# A minibinder for a Bacteroidales CpXC domain-containing protein

Our target came from a CpXC domain-containing protein of Bacteroidales: MQTCTSCGVQHGVAFQPSVNVTRTPSLREKIASGEYFIWECPRCGAKNLIRQPFLMHDEKERLMILLTDARVKSEGLPEGYTGRIVRSAGDLVEKLKIFDSGLDDIVMELCKYVTLGELKLDVPLRFVSAGGADSEMTFTYPKGSDMEMIAVGFNVYEDCAGIVRRNPEMRRAAEGLVCIDREWLAQFVA

Our starting minibinder had 65 residues: QSIRRYTAKLPNGLEVDVTEILYRLKSGTPVRARYFRFKRSQNKKAPKSLRIPFFILLQEEYGIN

Structure prediction before any mutation:
Amino acid sequence: MQTCTSCGVQHGVAFQPSVNVTRTPSLREKIASGEYFIWECPRCGAKNLIRQPFLMHDEKERLMILLTDARVKSEGLPEGYTGRIVRSAGDLVEKLKIFDSGLDDIVMELCKYVTLGELKLDVPLRFVSAGGADSEMTFTYPKGSDMEMIAVGFNVYEDCAGIVRRNPEMRRAAEGLVCIDREWLAQFVA
Amino acid sequence: QSIRRYTAKLPNGLEVDVTEILYRLKSGTPVRARYFRFKRSQNKKAPKSLRIPFFILLQEEYGIN
Repeated sequence: MQTCTSCGVQHGVAFQPSVNVTRTPSLREKIASGEYFIWECPRCGAKNLIRQPFLMHDEKERLMILLTDARVKSEGLPEGYTGRIVRSAGDLVEKLKIFDSGLDDIVMELCKYVTLGELKLDVPLRFVSAGGADSEMTFTYPKGSDMEMIAVGFNVYEDCAGIVRRNPEMRRAAEGLVCIDREWLAQFVA
Repeated sequence: QSIRRYTAKLPNGLEVDVTEILYRLKSGTPVRARYFRFKRSQNKKAPKSLRIPFFILLQEEYGIN
């Protein structure tokens, strides 16, 4: 049962809490776009966010992403898998955008850290894309209800990748099932 | 560090104000950062690949539809 945030009416909403996206490629597209987590109220048409624990298993990529606010042990992670914990659907969608761009989420957290520090910003940056004619990576964040975008030169990612390479303890701390976020990064930065 | 401001036209015809900042990382690497904003009234004109993740972000951070 989910309550529409616009009209207050409750509805039964079907939701699979675990998906093997290798076995169901059409669901991978919906998960990666974020549509999987959105339901439309049948009474008022308002779009709503599903707020439920969720496991995405990408067997092809040997990746498990677990959306939960609970503490979770790594015991269920198969050998050779990359395991990630995310705390929101938005974090899950961002993680997929990073991986689908061929980029490293550890490096990306460092990119956010240095960008926020240098520009003296305190906002929740979300990765959107990398590339284009100017070789940039783009982040978004809300400013009130407006969408603000920051495009920075991709040379920032290259610098941060070098830092991660020279500090292999960061990779070791990412073994198992781990939440790679600002709090996780804090153990390596002052 | 330098700051520039100008208006840019997106492929869909939408005009956005851009603020450009040039700065350096501690490593000395020169960086160009560009800021631009889509007002809420313009959100439907943003690419679909931005609109859905941004809706989720607003709901998660502010509880806004």

Let's begin with the site. The binder's third strand paired, backbone to backbone, with the target strand running from Met147 to Gly153, near the target's acidic Asp134, Glu136, Asp146 and Glu148. The binder's second helix lay across target Val128, Arg126 and Leu49, while its second strand reached target Leu119 and Asp159.

All the structures and binding effects here were computed, and would need confirming by experiment. Each variant was built from, and compared with, the best design so far, which we'll call the parent.

## R34I and R37Y

When R34I and R37Y were introduced, predicted binding weakened greatly. In the parent, binder Arg34 formed a salt bridge with target Glu136, and binder Arg37 with target Asp146 and Glu148. Losing those charges may have mattered, but the variant could not be placed reliably, so its contacts offered no explanation.

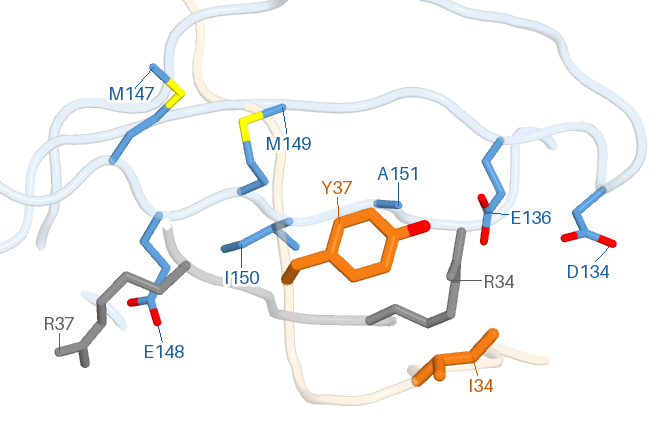
R34I and R37Y, laid onto the parent's pose near target Glu136 and Glu148, with old side chains gray, new ones orange and target residues blue. Each close-up shows one of several predicted models, with close polar atoms joined by dashes; a bond that most other predictions lack is treated as absent in the text.

## V31Y and Q59D

As a result of V31Y and Q59D, much of the predicted affinity was lost. Binder Val31 had rested on target Val156, and binder Gln59 on target Leu49. A bulky ring and a short acid might suit those greasy neighbours poorly, though again there was no trustworthy pose to check.

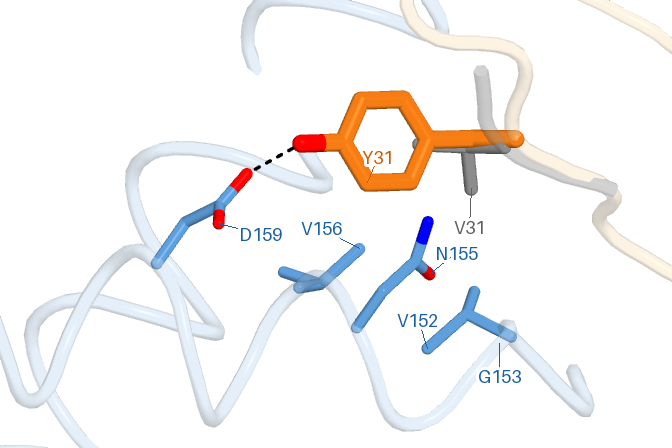
V31Y beside target Asn155, Val156 and Asp159.

## Y23F and L50W

With Y23F and L50W, the binder's modelled hold loosened. The pose changed too: binder residue 23 left target Glu118 and Leu119 for Tyr113 and Val114. Binder Leu50 had nestled among target Val128, Met147 and Met149, whereas tryptophan kept Val128 but traded the methionines for Lys97 and Phe127. Perhaps it was too large for the original space.

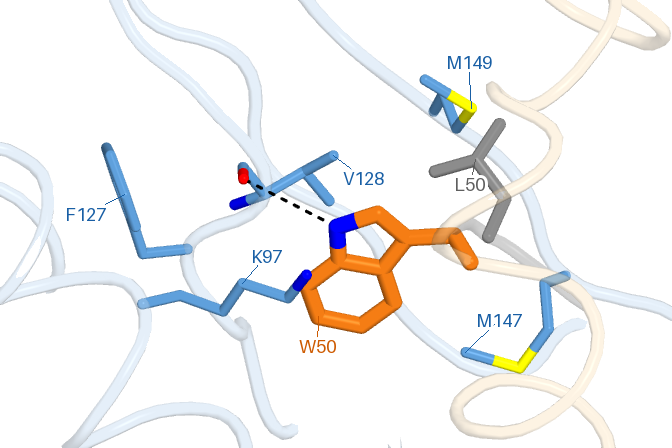
L50W among target Lys97, Phe127, Val128, Met147 and Met149.

## R37H and L57T

Against the parent, R37H with L57T was predicted to bind better. Binder Arg37 had bridged target Asp146 and Glu148, but close to the target's positive Lys143. Histidine hydrogen-bonded to both acids, plausibly with less repulsion. Binder Thr57 stayed against target Pro142 and hydrogen-bonded to target Arg126, which leucine had only leaned on. Either mutation could have helped, and this variant became the parent.

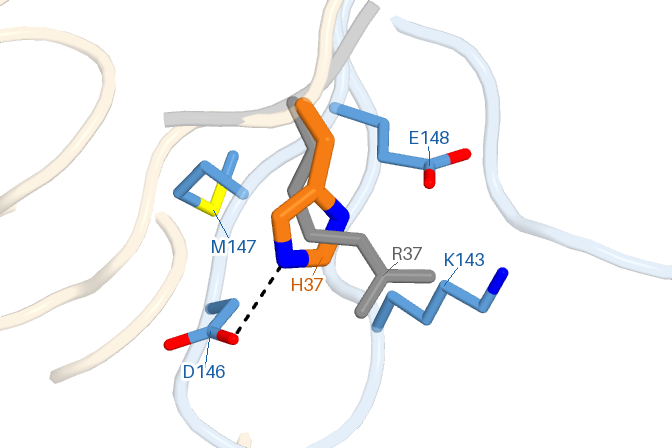
R37H near target Lys143, Asp146 and Glu148.

## P30Q and R34V

For P30Q with R34V, computed affinity went sharply down. Both binder positions kept their backbone hydrogen bonds, but valine could not replace the salt bridges from Arg34 to target Asp134 and Glu136. That loss was a likely cause, although removing the rigid proline may have contributed.

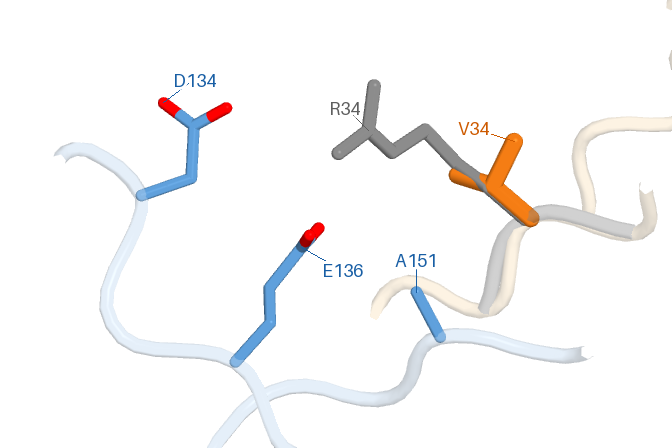
R34V beside target Asp134, Glu136 and Ala151.

## K39A and L50F

When K39A and L50F went in, predicted binding weakened. Binder residue 39 only grazed target Asp146, before and after. Binder Phe50 kept leucine's contacts with target Val128 and Met149 and added Thr138, while binder Phe54 lost target Thr140. The larger ring may have disturbed the seating of the helix.

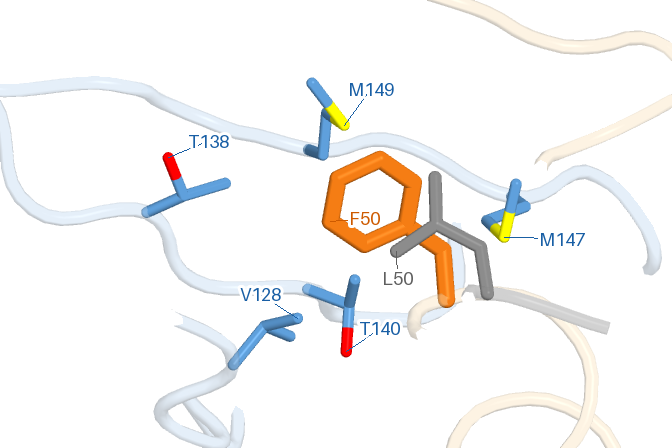
L50F among target Val128, Thr138, Thr140 and Met149.

## L25N and Y35I

As a result of L25N and Y35I, predicted affinity was gained. Binder Leu25 had lain against target Val156 and Asp159, and asparagine offered that acid a hydrogen bond instead. Binder Ile35 gave up tyrosine's packing against target Leu119, Leu121 and Ile150, but binder Ala33 now reached Leu119. A better polar match or a closer fit could explain the gain. Both mutations were carried forward.

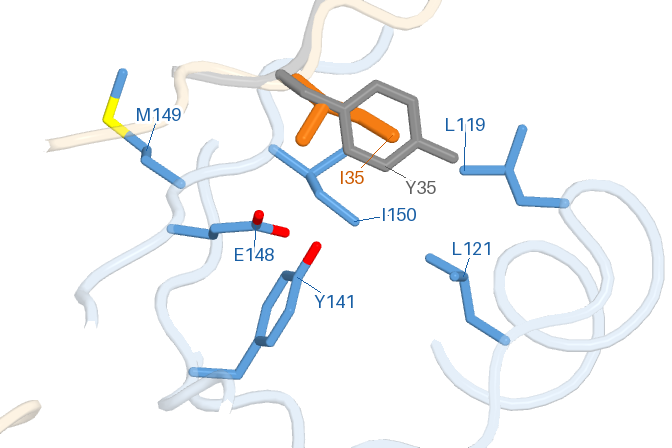
Y35I near target Leu119, Leu121, Glu148 and Ile150.

## R51L and E60L

With R51L and E60L, the modelled hold loosened. Binder residue 51 lost touch with target Met147. Binder Glu60 had made a salt bridge to target Arg126 and hydrogen bonds to Ser88 and the backbone of Ala89 and Gly90, whereas leucine simply lay against target Lys47, Asn48 and Leu49. Binder Glu61 took over some of those bonds, apparently without making up the loss.

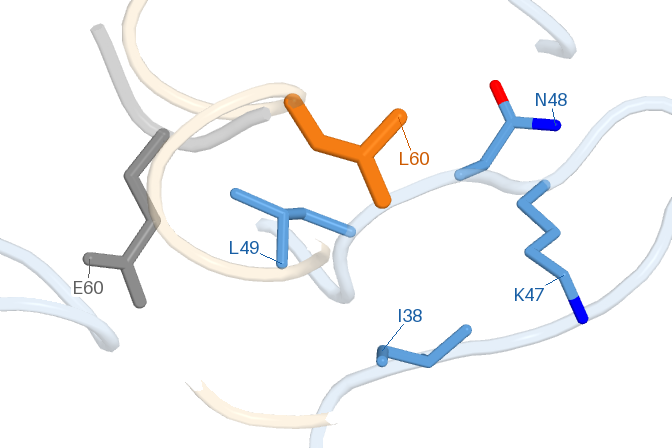
E60L, with the parent laid onto the new pose, near target Ile38, Lys47, Asn48 and Leu49.

## K26Y and R40K

Compared with the parent, K26Y with R40K came out about equal in predicted binding. Binder residue 26 went from brushing target Glu118 to a backbone hydrogen bond with it. Binder Lys40 replaced arginine's hydrogen bond to target Ser145 with packing there and a backbone bond to Asp146. These looked like minor exchanges, and the parent stayed.

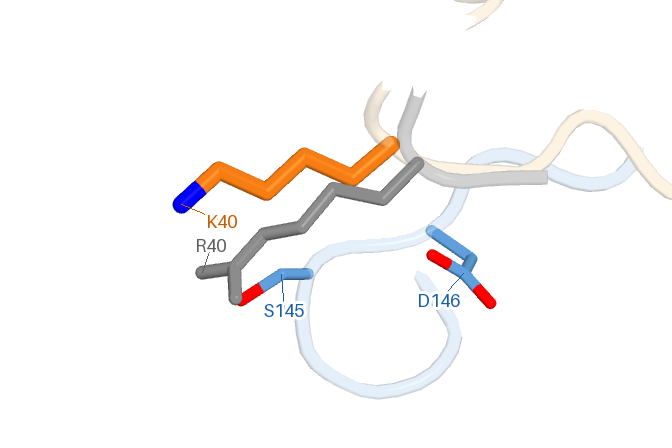
R40K beside target Ser145 and Asp146.

## R34Y and F38R

For R34Y with F38R, computed affinity fell steeply. Both positions kept their strand pairing, and binder Arg38 still touched target Met147. Binder Tyr34, however, only rested against target Glu136 and Ala151, and the salt bridges to Asp134 and Glu136 vanished from both this position and binder Arg32. Packing seemed a poor substitute for charge.

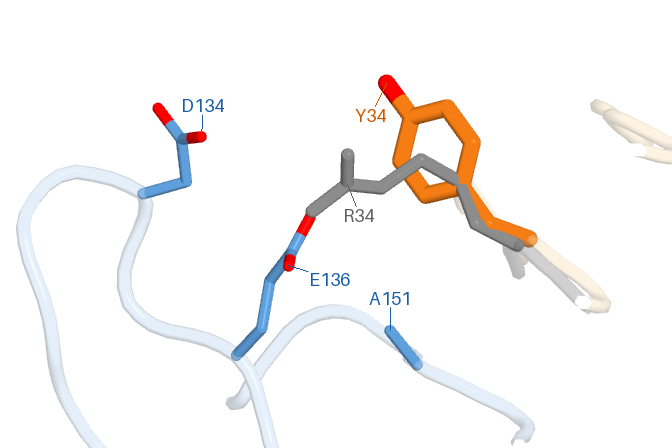
R34Y beside target Asp134, Glu136 and Ala151.

## I21M and N43S

When I21M and N43S were introduced, predicted binding stayed about the same. Binder Met21 met target Leu119 just as isoleucine had. Binder Ser43 dropped asparagine's hydrogen bonds to the backbone of target Ser145 and Met147, suggesting that they had been worth little. Neither mutation was kept.

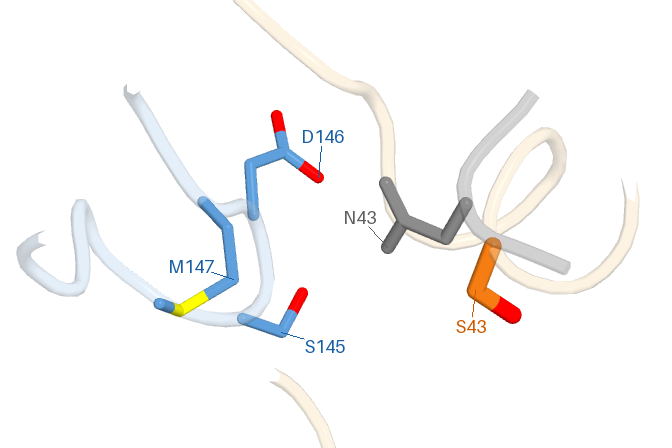
N43S near target Ser145, Asp146 and Met147.

## F36N and Y62R

As a result of F36N and Y62R, a great deal of predicted affinity was lost. Binder Phe36 had both paired with and packed against target Met149, but asparagine bonded to target Asn155 in a shifted pose. Binder residue 62 also let go of target Pro142. The ring at 36 may have helped keep the strands aligned.

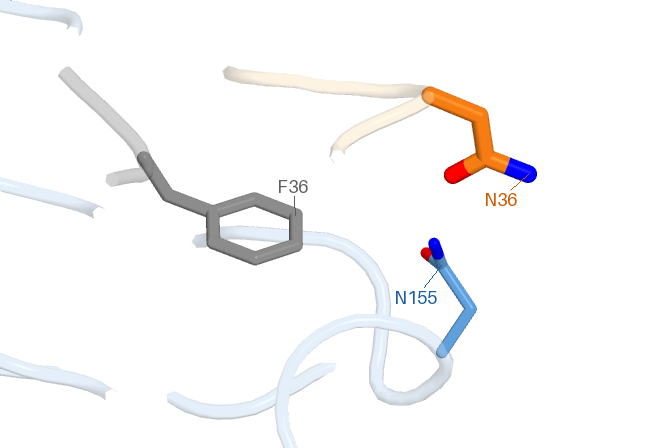
F36N, with the parent laid onto the new pose, beside target Asn155.

## N43I and S49E

With N43I and S49E, the modelled hold tightened. Binder Ile43 exchanged asparagine's bonds to the target backbone for packing against target Met147, a natural partner for a hydrophobic side chain. Binder Glu49 lay against target Val128, which serine had scarcely reached. The added packing may have helped at either position, and this variant became the parent.

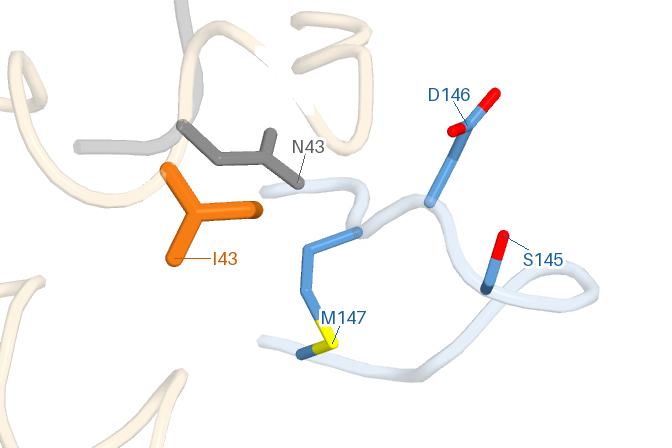
N43I near target Ser145, Asp146 and Met147.

## E49K and Y62L

Against this parent, E49K with Y62L was predicted to be roughly equivalent. Binder residue 49 swapped packing on target Val128 for a hydrogen bond to Ser129, and binder residue 62 moved from target Gly144 to Ser145. Negative charge at 49 therefore seemed dispensable. The parent was retained.

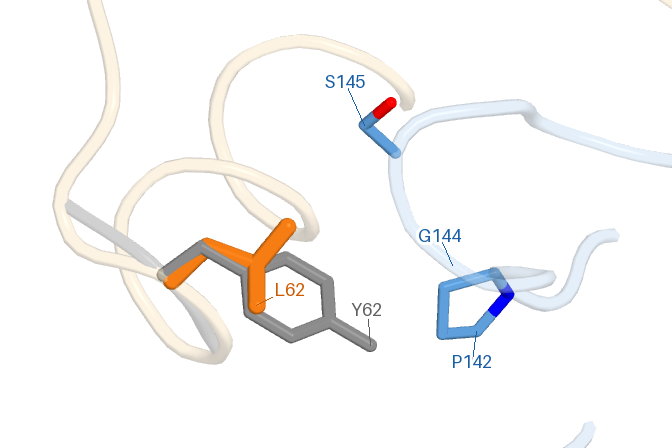
Y62L near target Pro142, Gly144 and Ser145.

## L14E and H37P

For L14E with H37P, computed affinity went down. Binder residue 14 had no lasting target contact in either form. Binder Pro37 lost histidine's hydrogen bonds to target Asp146 and Glu148, and proline generally fits strands poorly, making it the likelier cause.

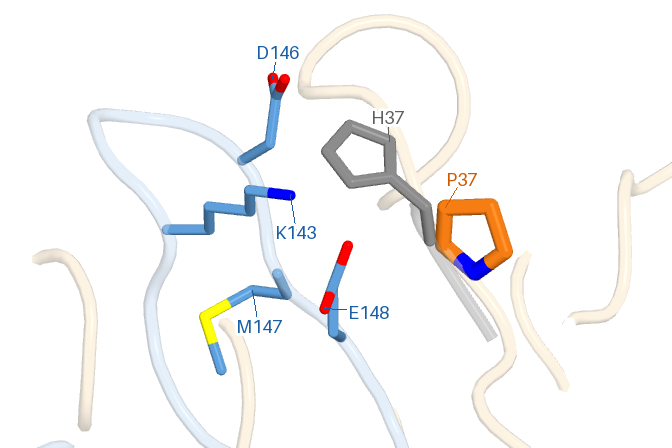
H37P near target Lys143, Asp146 and Glu148.

## R34V and F38L

When R34V and F38L went in, predicted binding weakened. Binder Leu38 kept the backbone pairing with target Met147 and added packing there. Binder Val34 stayed paired with target Ala151 but lost the salt bridge to Glu136. That again pointed to arginine's charge, though Arg34 had never been changed alone.

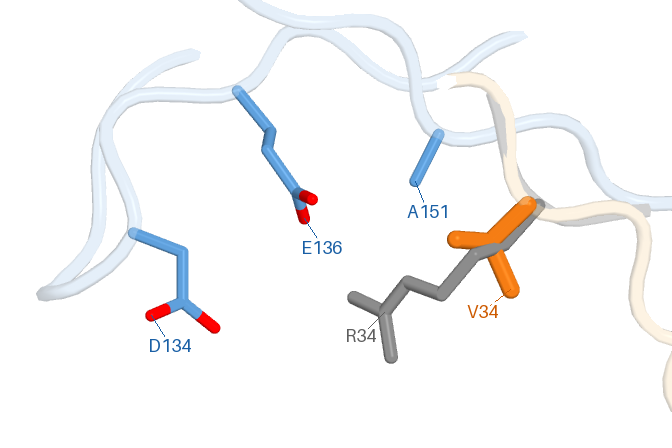
R34V near target Asp134, Glu136 and Ala151.

## E49Q and E60D

As a result of E49Q and E60D, predicted affinity was lost. Binder Gln49 still touched target Val128. Binder Asp60 kept glutamate's links to target Ser88 and Arg126, but no longer reached Leu49 or the backbone of Gly90. Length, as well as charge, appeared to matter here.

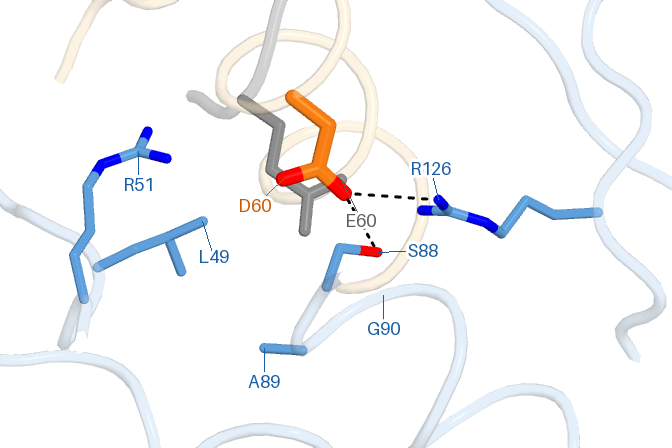
E60D among target Leu49, Ser88, Gly90 and Arg126.

## R40A and I52E

With R40A and I52E, the modelled hold loosened. Binder Ala40 preserved the contacts with target Ser145 and Asp146. Binder Ile52 had covered target Ser33, Gly34 and Glu35, whereas glutamate merely skimmed Ser33. Lost packing and repulsion from Glu35 were plausible reasons.

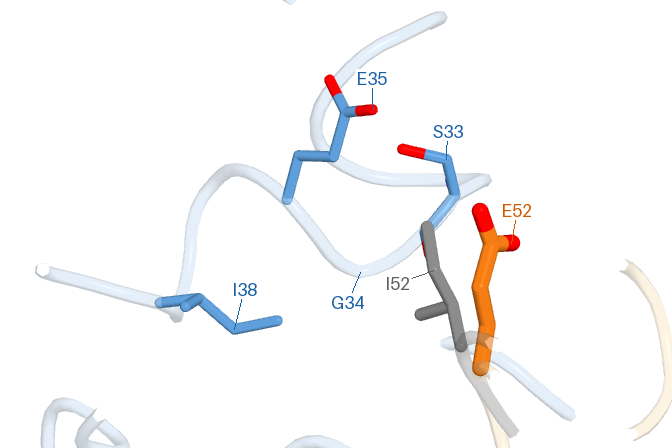
I52E near target Ser33, Gly34 and Glu35.

## The design with L25N, Y35I, R37H, N43I, S49E and L57T

The best design of the series, predicted to bind far better than the start, had this sequence: QSIRRYTAKLPNGLEVDVTEILYRNKSGTPVRARIFHFKRSQIKKAPKELRIPFFITLQEEYGIN

Its interface was modelled with confidence.

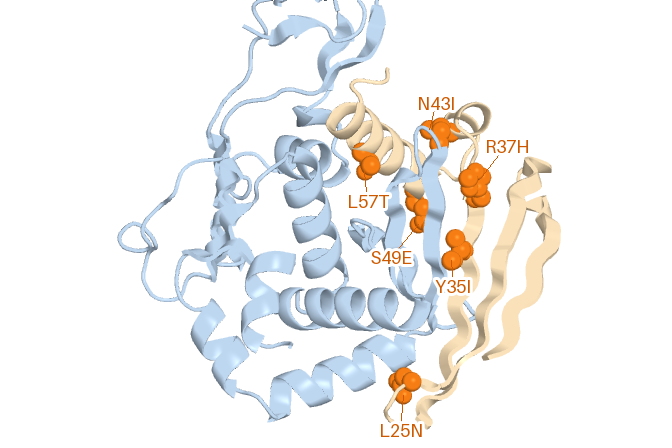
The whole final complex, with the target pale blue, the binder pale orange and side chains that differ from the start as orange spheres.

So what did this target want? Mutations came in pairs, so the lessons for single positions remained inferences. The predictions favored a binder strand paired with the target's Met147 to Gly153, carrying Arg32 and Arg34 toward target Asp134 and Glu136, Phe36 against target Met149, and a hydrogen-bonding His37 beside target Asp146 and Glu148. Around that strand, they favored a polar Asn25 facing target Asp159, the smaller isoleucine at binder position 35, and a hydrophobic Ile43 on target Met147.

Along the binder's second helix, they favored a moderately sized Leu50 on target Val128 and Met149, a nonpolar Ile52 over target Gly34, a hydrogen-bonding Thr57 at target Arg126, and a Glu60 long enough to join target Arg126, Ser88 and Gly90. Binder positions 21, 26 and 49 appeared more forgiving. The binder changes to avoid, by these predictions, were removing the charge at 34 or the ring at 36, placing proline at 37, an aromatic at 50 or an acid at 52, and shortening or neutralizing Glu60.